# Reading the interface of a minibinder for a lipocalin-like protein

The starting design is a helical minibinder of 77 residues, set against a lipocalin-like domain-containing protein from Bacteroidaceae.

Target: MKLFTYTLILLYFYIFSSCKGDSSNSAPFDGVFVTESGIKFELKEDSTTLILFDDTLNYEGVWSIHHTNESEYANIEFAGKPDYYYLKDKKIYRSKREMESDWMGTKIQYLN

Starting binder: SNLERYERQLDELIAALRAEHPAVYEYWRRPEAEGDVERIEQLKAAFEAQATPEELEAFRAFRIRFFDLTPFIRALQ

The two are predicted to dock like this:
């Protein structure tokens, strides 16, 4: 219905196309995404962030890309705590252990 | 204040899971208490092989709400 709807559909299509593997490995982490419950993250190209939990609660911070032998992930500051969130493979986690074991992570959807 | 409110909501979420879905509570609790990655993968496989659709949904809903609540507790400490 709205432009955001088409953007979400295209983003989903690109995510599912990552079964080929190439685009997800090289895809930038920057952009605007939402979690399953509607928490909104904006990761800007200048490495700053805005996190919106609801209409009245927001946080500014920074984010950075990290590399492992097999993949990349992003760390996202929250409330002055560096490396608070771990973003990998279209899921967001609360710790490196959770990310490495794919435990308790939640799906995200990019909006643009 | 806000920290006390979020801690109470998290405690209530965990207590509700334990009361309504004790097998799901045990599944969640063990990786939180014990977890190396290999152990977690084994526990996930065992749970998925035995869980009912109701238990799978209960865990999904719990995971989402748990993720939402924990940042405020840790961020405010």
């Amino acid at each position: 219905m709205k432009l955001f709807t088409y953007t979400l559909i295209l983003l989903y299509f690109y995510i599912f196309s990552s079964c080929k593997g190439d685009s997800s490995n090289s895809a930038p982490f920057d952009g605007v995404f939402v979690t399953e419950s509607g928490i909104k993250f904006e990761l800007k190209e200048d490495s700053t962030t805005l996190i919106l939990f609801d209409d009245t609660l927001n946080y500014e911070g920074v984010w950075s890309i990290h590399h492992t032998n097999e993949s990349e992930y992003a760390n996202i500051e929250f409330a002055g705590k560096p490396d608070y969130y771990y973003l990998k493979d279209k899921k967001i986690y609360r710790s490196k252990r959770e990310m490495e074991s794919d435990w308790m992570g939640t799906k995200i959807q990019y909006l643009n | 204040s806000n920290l006390e409110r979020y801690e109470r909501q998290l405690d209530e979420l965990i207590a509700a899971l334990r009361a309504e879905h004790p097998a799901v509570y045990e599944y969640w609790r063990r990786p939180e208490a014990e977890g190396d990655v290999e152990r977690i993968e084994q526990l996930k496989a065992a749970f998925e092989a035995q869980a009912t659709p109701e238990e799978l949904e209960a865990f999904r809903a719990f995971r989402i709400r748990f993720f939402d609540l924990t940042p405020f507790i840790r961020a405010l400490q």

Binder helices 2, 3 and 4 surround a target loop carrying W103 and M104. Helix 4 continues past target E36 toward an aromatic surface that includes F53, F78, Y84 and Y85.

All structures and binding changes here are computed, not measured. Each candidate is compared with the baseline, the best design so far.

## Y27H

Problem: Binder Y27, in helix 2, rests against target W103. Can you tell whether Y27H improves affinity?

Solution: No, predicted affinity drops sharply. Histidine finds no lasting partner, the binder shifts, and its W28 and P31 leave the target loop. The larger ring probably helps seat helix 2.

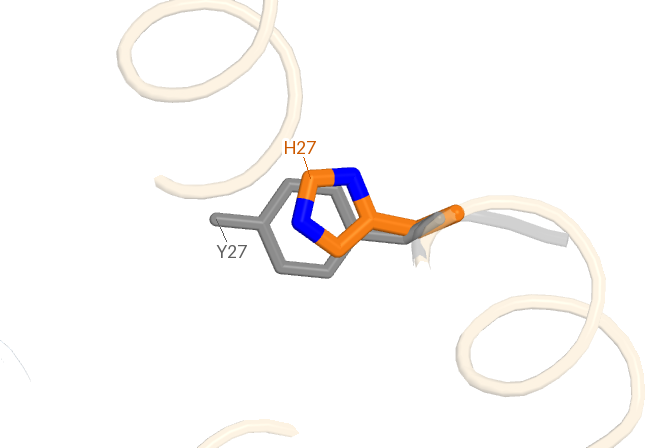
Y27H, with the old binder overlaid on the new pose, old side chain gray and new orange; target residues, blue in other close-ups, are too distant to appear. Here and below, any dashes link polar atoms that lie close in one sampled model; the discussion ignores those that don't recur across predictions.

## F59Y

Problem: Binder F59, in helix 4, touches target W103 and M104. After F59Y, does the binder attach better?

Solution: No, it is predicted to attach less well. Tyrosine keeps M104 but loses W103 as the binder moves. Its hydroxyl may be awkward in these nonpolar surroundings.

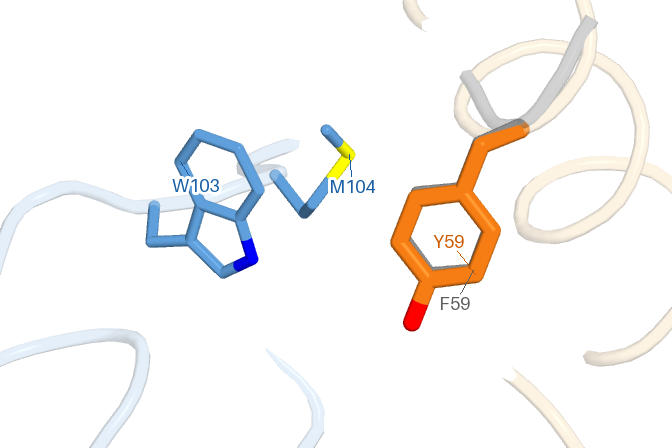
F59Y beside target W103 and M104, with the old binder overlaid on the new pose.

## R63M

Problem: Binder R63, in helix 4, forms a salt bridge with target E36, lies against M104 and hydrogen-bonds to the G105 backbone. Suppose we introduce R63M. What happens?

Solution: Predicted binding weakens greatly, and the binder cannot be placed reliably. Methionine offers length without either polar interaction, which suggests that nonpolar contact alone is insufficient.

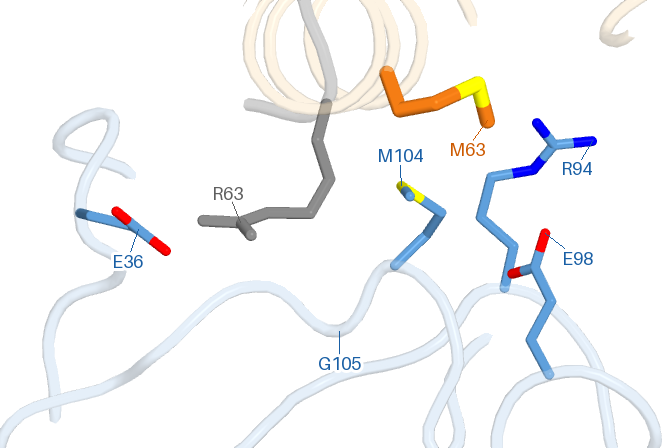
R63M among target E36, R94, E98, M104 and G105.

## W28T

Problem: Binder W28, in helix 2, leans on target M104. How would you characterise the effect of W28T?

Solution: Strongly unfavourable for modelled binding. No dependable arrangement emerges, so the new contacts are unknown. Threonine is probably too short to cover the methionine as tryptophan does.

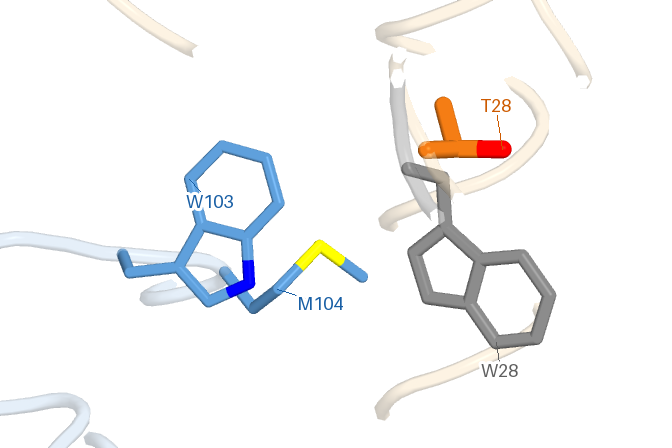
W28T overlaid on the earlier pose, near target W103 and M104.

## K44A

Problem: Binder K44, in helix 3, touches target W103 and hydrogen-bonds to the D102 backbone. Does K44A make the binder less effective?

Solution: Yes, far less effective in the prediction, with its placement uncertain. Alanine lacks both the long chain and the amino group, so it plausibly releases this side of the loop.

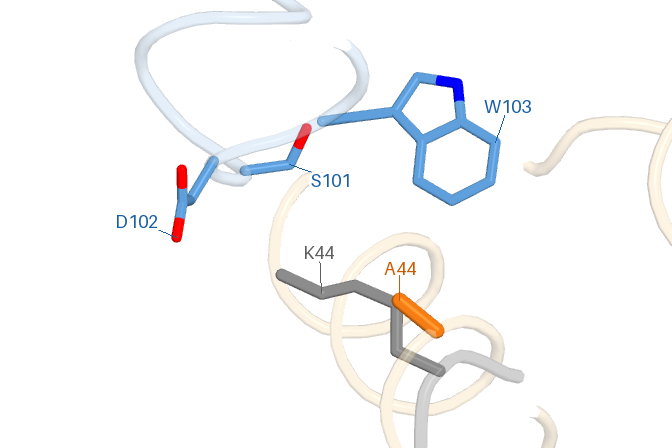
K44A overlaid on the earlier pose, near target S101, D102 and W103.

## I64R

Problem: Binder I64, in helix 4, sits against target E36. Does I64R improve affinity?

Solution: No, computed affinity drops. Arginine makes a salt bridge with E36 and reaches target T106, but the pose changes and binder Y27, W28 and P31 lose contacts with the target loop. That loss seems to outweigh the new charge pair.

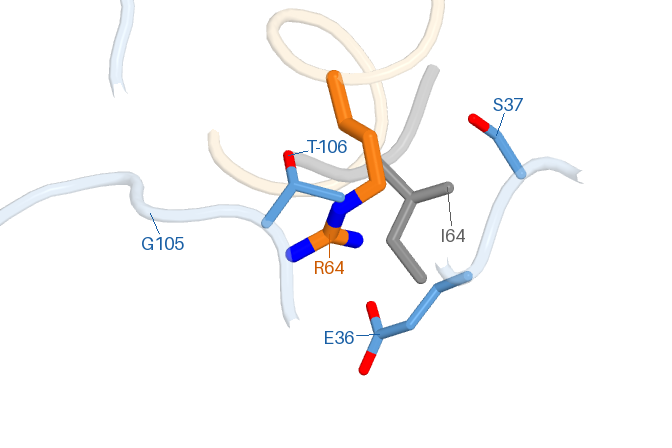
I64R with target E36, S37, G105 and T106.

## R63V

Problem: Binder R63 engages target E36, M104 and G105. Would you say the binder attaches better after R63V?

Solution: No, predicted attachment is much poorer, with no trustworthy pose. Valine cannot supply arginine's polar bonds, and its branching near the backbone may also strain the helix.

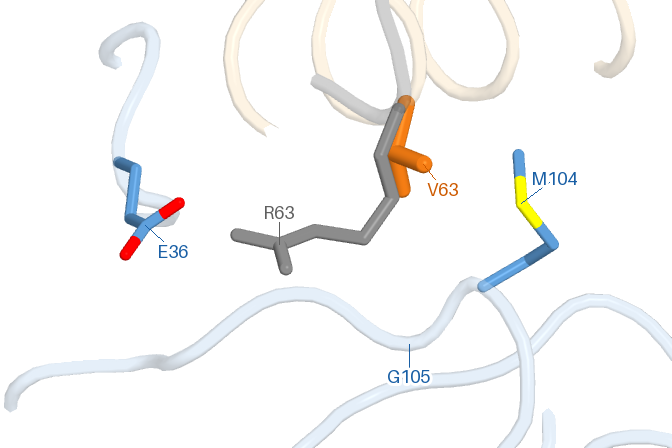
R63V overlaid on the earlier pose, near target E36, M104 and G105.

## A75L

Problem: Binder A75, near the end of helix 4, touches target F78. Suppose we make A75L. How does binding respond?

Solution: It is predicted to improve, and this candidate replaces the starting design as the baseline. Leucine keeps F78 and reaches target A79 and K81, while its backbone hydrogen-bonds to Y84. It likely fills space that alanine leaves open.

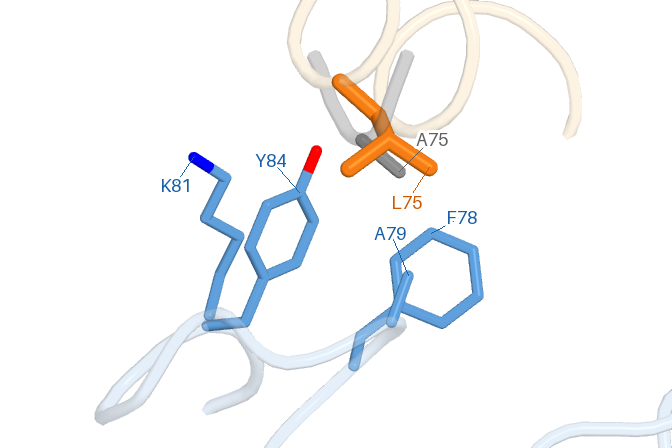
A75L with target F78, A79, K81 and Y84.

## F62I

Problem: Binder F62, in helix 4, lies against target M104. Characterise the effect of F62I.

Solution: Very unfavourable: predicted binding suffers badly, and the pose is unresolved. Isoleucine is also hydrophobic, so the ring's shape probably matters, either against M104 or within the binder's own fold.

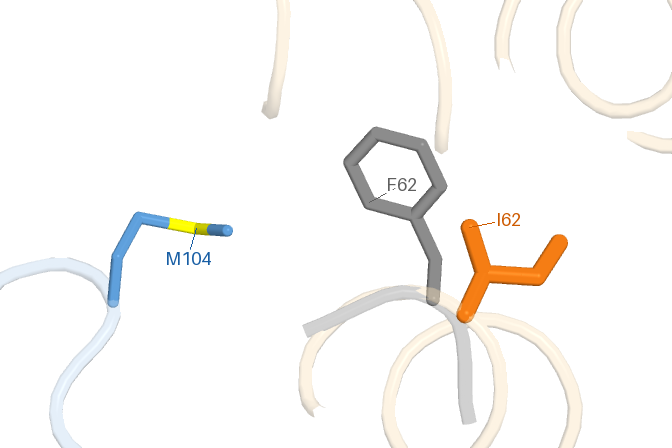
F62I overlaid on the earlier pose, near target M104.

## R63K

Problem: Binder R63 still meets target E36, M104 and G105. Does R63K render the binder less effective?

Solution: Yes, it is predicted to bind less effectively. Lysine retains M104 but loses the salt bridge and the backbone hydrogen bond. Positive charge apparently cannot replace the reach and geometry of arginine's guanidinium group.

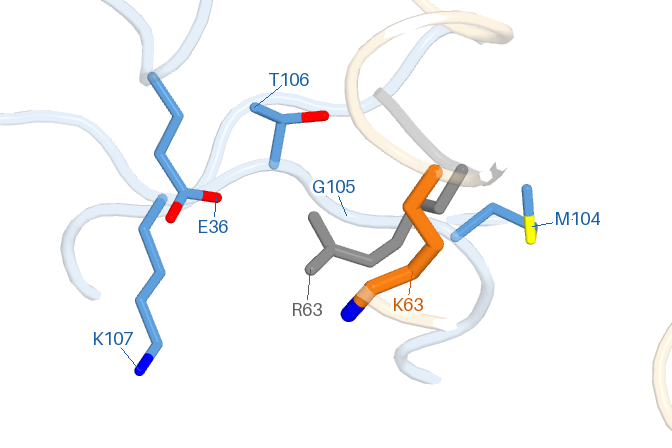
R63K with target E36, M104, G105, T106 and K107.

## R74K

Problem: Binder R74, in helix 4, lies along target Y84, hydrogen-bonding to its side chain and to the backbones of Y84 and R94. Can you tell whether R74K improves affinity?

Solution: No, modelled affinity falls. Lysine still touches Y84 but makes none of those bonds, probably because its single amino group cannot span several acceptors as arginine can.

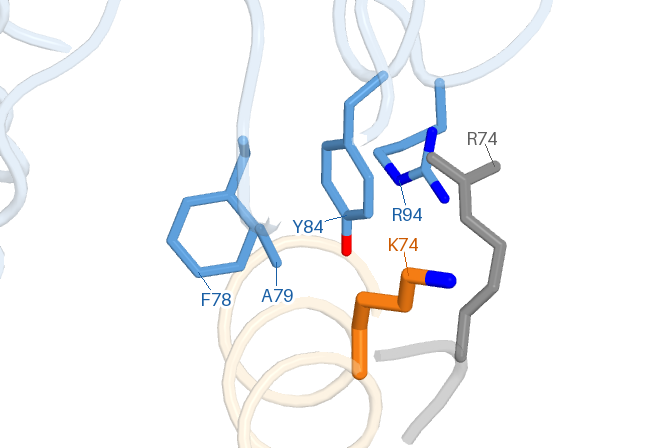
R74K with target F78, A79, Y84 and R94.

## F72R

Problem: Binder F72, in helix 4, contacts target F53, L57, Y59 and F78. After F72R, does the binder attach better?

Solution: Yes, predicted attachment improves, and the swap joins A75L in the baseline. Arginine stays against F53 and L57, adding a hydrogen bond to the F53 backbone and a salt bridge with target D54. This hydrophobic patch with an acidic edge appears to suit a long chain with a positive tip.

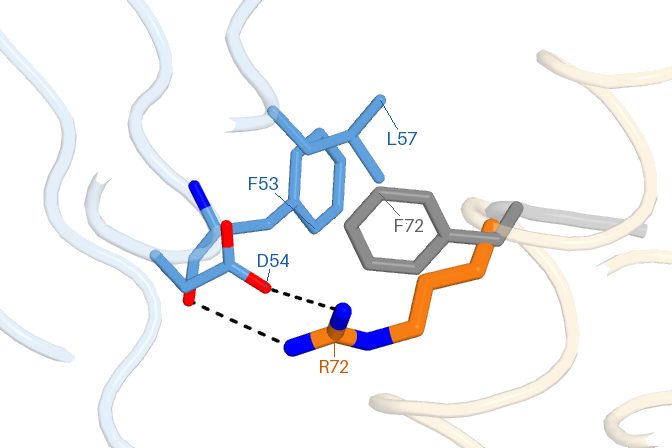
F72R beside target F53, D54 and L57, with the old binder overlaid on the new pose.

## P71L

Problem: Binder P71, in helix 4, now touches target F53 and F78. Suppose P71L is introduced. What happens to binding?

Solution: Little change is predicted, so proline stays. Leucine meets target I39, I51 and Y85 instead, perhaps trading one set of nonpolar contacts for a comparable one.

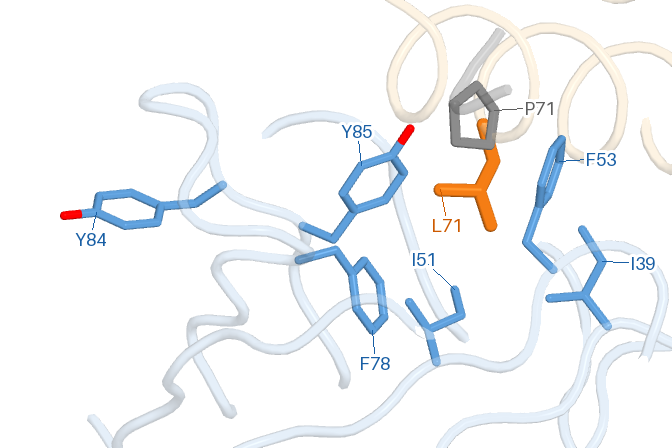
P71L among target I39, I51, F53, F78, Y84 and Y85.

## F67R

Problem: Binder F67, in helix 4, nestles among target Y85, I92, R94 and T106. How would you characterise F67R?

Solution: Unfavourable: computed binding suffers. Arginine keeps R94, pairs with target E98 and hydrogen-bonds to the M104 backbone, but leaves Y85, I92 and T106. The polar gains apparently fail to repay the loss of a well-enclosed ring.

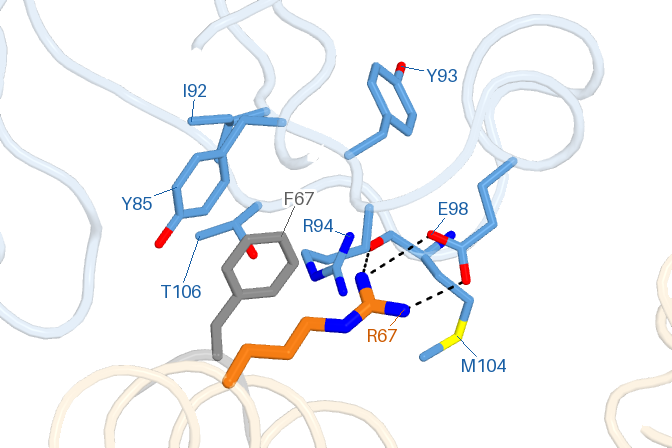
F67R among target Y85, I92, R94, E98, M104 and T106.

## R63S

Problem: In this baseline, binder R63 touches target M104 and hydrogen-bonds to the G105 backbone. Does R63S make the binder less effective?

Solution: Yes, predicted binding is weaker. Serine only grazes M104 and loses G105, presumably for lack of reach. The penalty is smaller than for methionine or valine, but those swaps start from a different baseline.

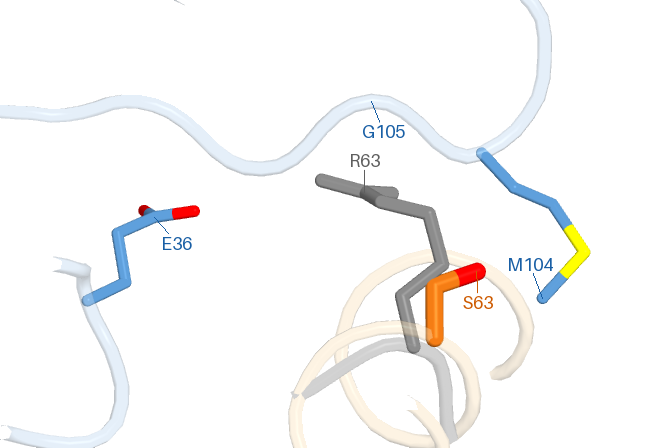
R63S with target E36, M104 and G105.

## P31G

Problem: Binder P31, in helix 2, touches target W103, and its backbone hydrogen-bonds to target R97. Does P31G improve affinity?

Solution: Yes, predicted affinity improves, and the swap enters the baseline. Glycine keeps the R97 bond but gives up W103, while another backbone bond to R97 passes from binder G35 to E34. These contacts do not clearly explain the gain; removing proline may let the helix end relax.

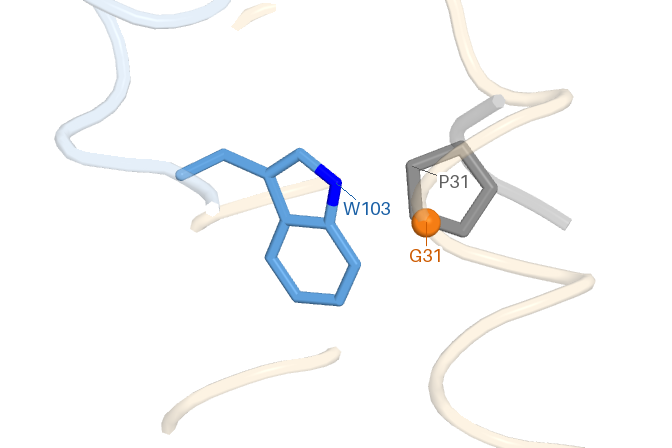
P31G beside target W103.

## G31L

Problem: Binder G31 meets target R97 through its backbone. Would you say the binder attaches better after G31L?

Solution: No, predicted attachment is about as before, so glycine stays. Leucine keeps that bond and restores contact with target W103. The tie suggests that being rid of proline matters more here than side-chain size.

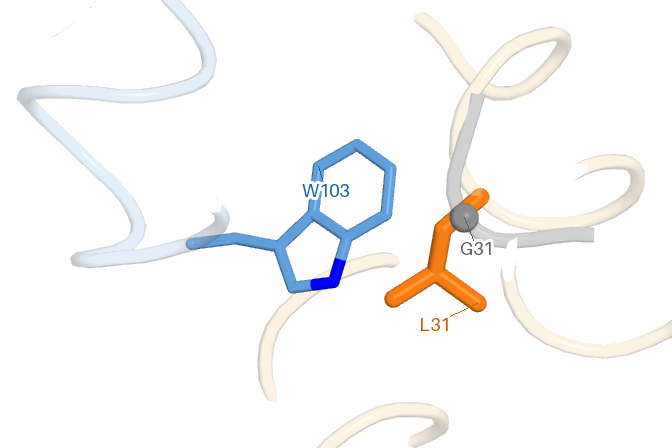
G31L beside target W103.

## A75L/F72R/P31G

The best design in the series carries these three swaps and is predicted to bind far better than the start.

Final binder: SNLERYERQLDELIAALRAEHPAVYEYWRRGEAEGDVERIEQLKAAFEAQATPEELEAFRAFRIRFFDLTPRIRLLQ

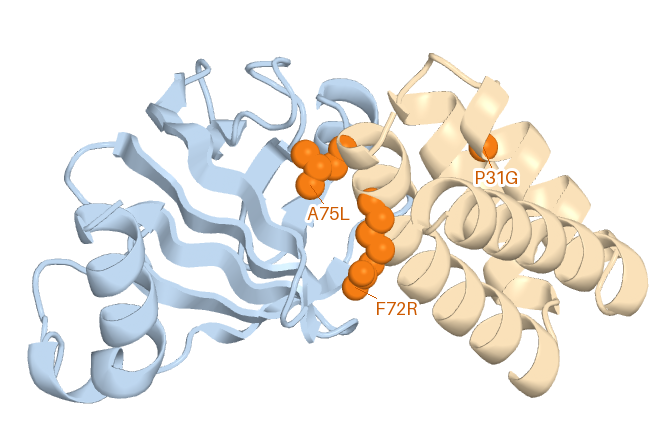
The final complex, with the target pale blue, the binder pale orange and the A75L/F72R/P31G changes as orange spheres.

What does this target want? The predictions favor enclosing its W103 and M104 with aromatic side chains: binder Y27, W28 and F59, supported by F62. They also favor long hydrogen-bond donors reaching that loop's backbone, lysine at binder position 44 and arginine at 63, where every replacement tried fares worse.

Farther along binder helix 4, they favor phenylalanine at 67, arginine at 72 beside target D54, arginine at 74 for hydrogen bonding, and leucine at 75 against target F78. Binder position 31 does better with glycine or leucine than proline, while 71 accepts proline or leucine.

The predictions argue against shrinking the side chains that grip the loop, adding a hydroxyl at binder position 59, treating lysine as equivalent to arginine, and gaining a salt bridge at 64 or 67 at the expense of established packing.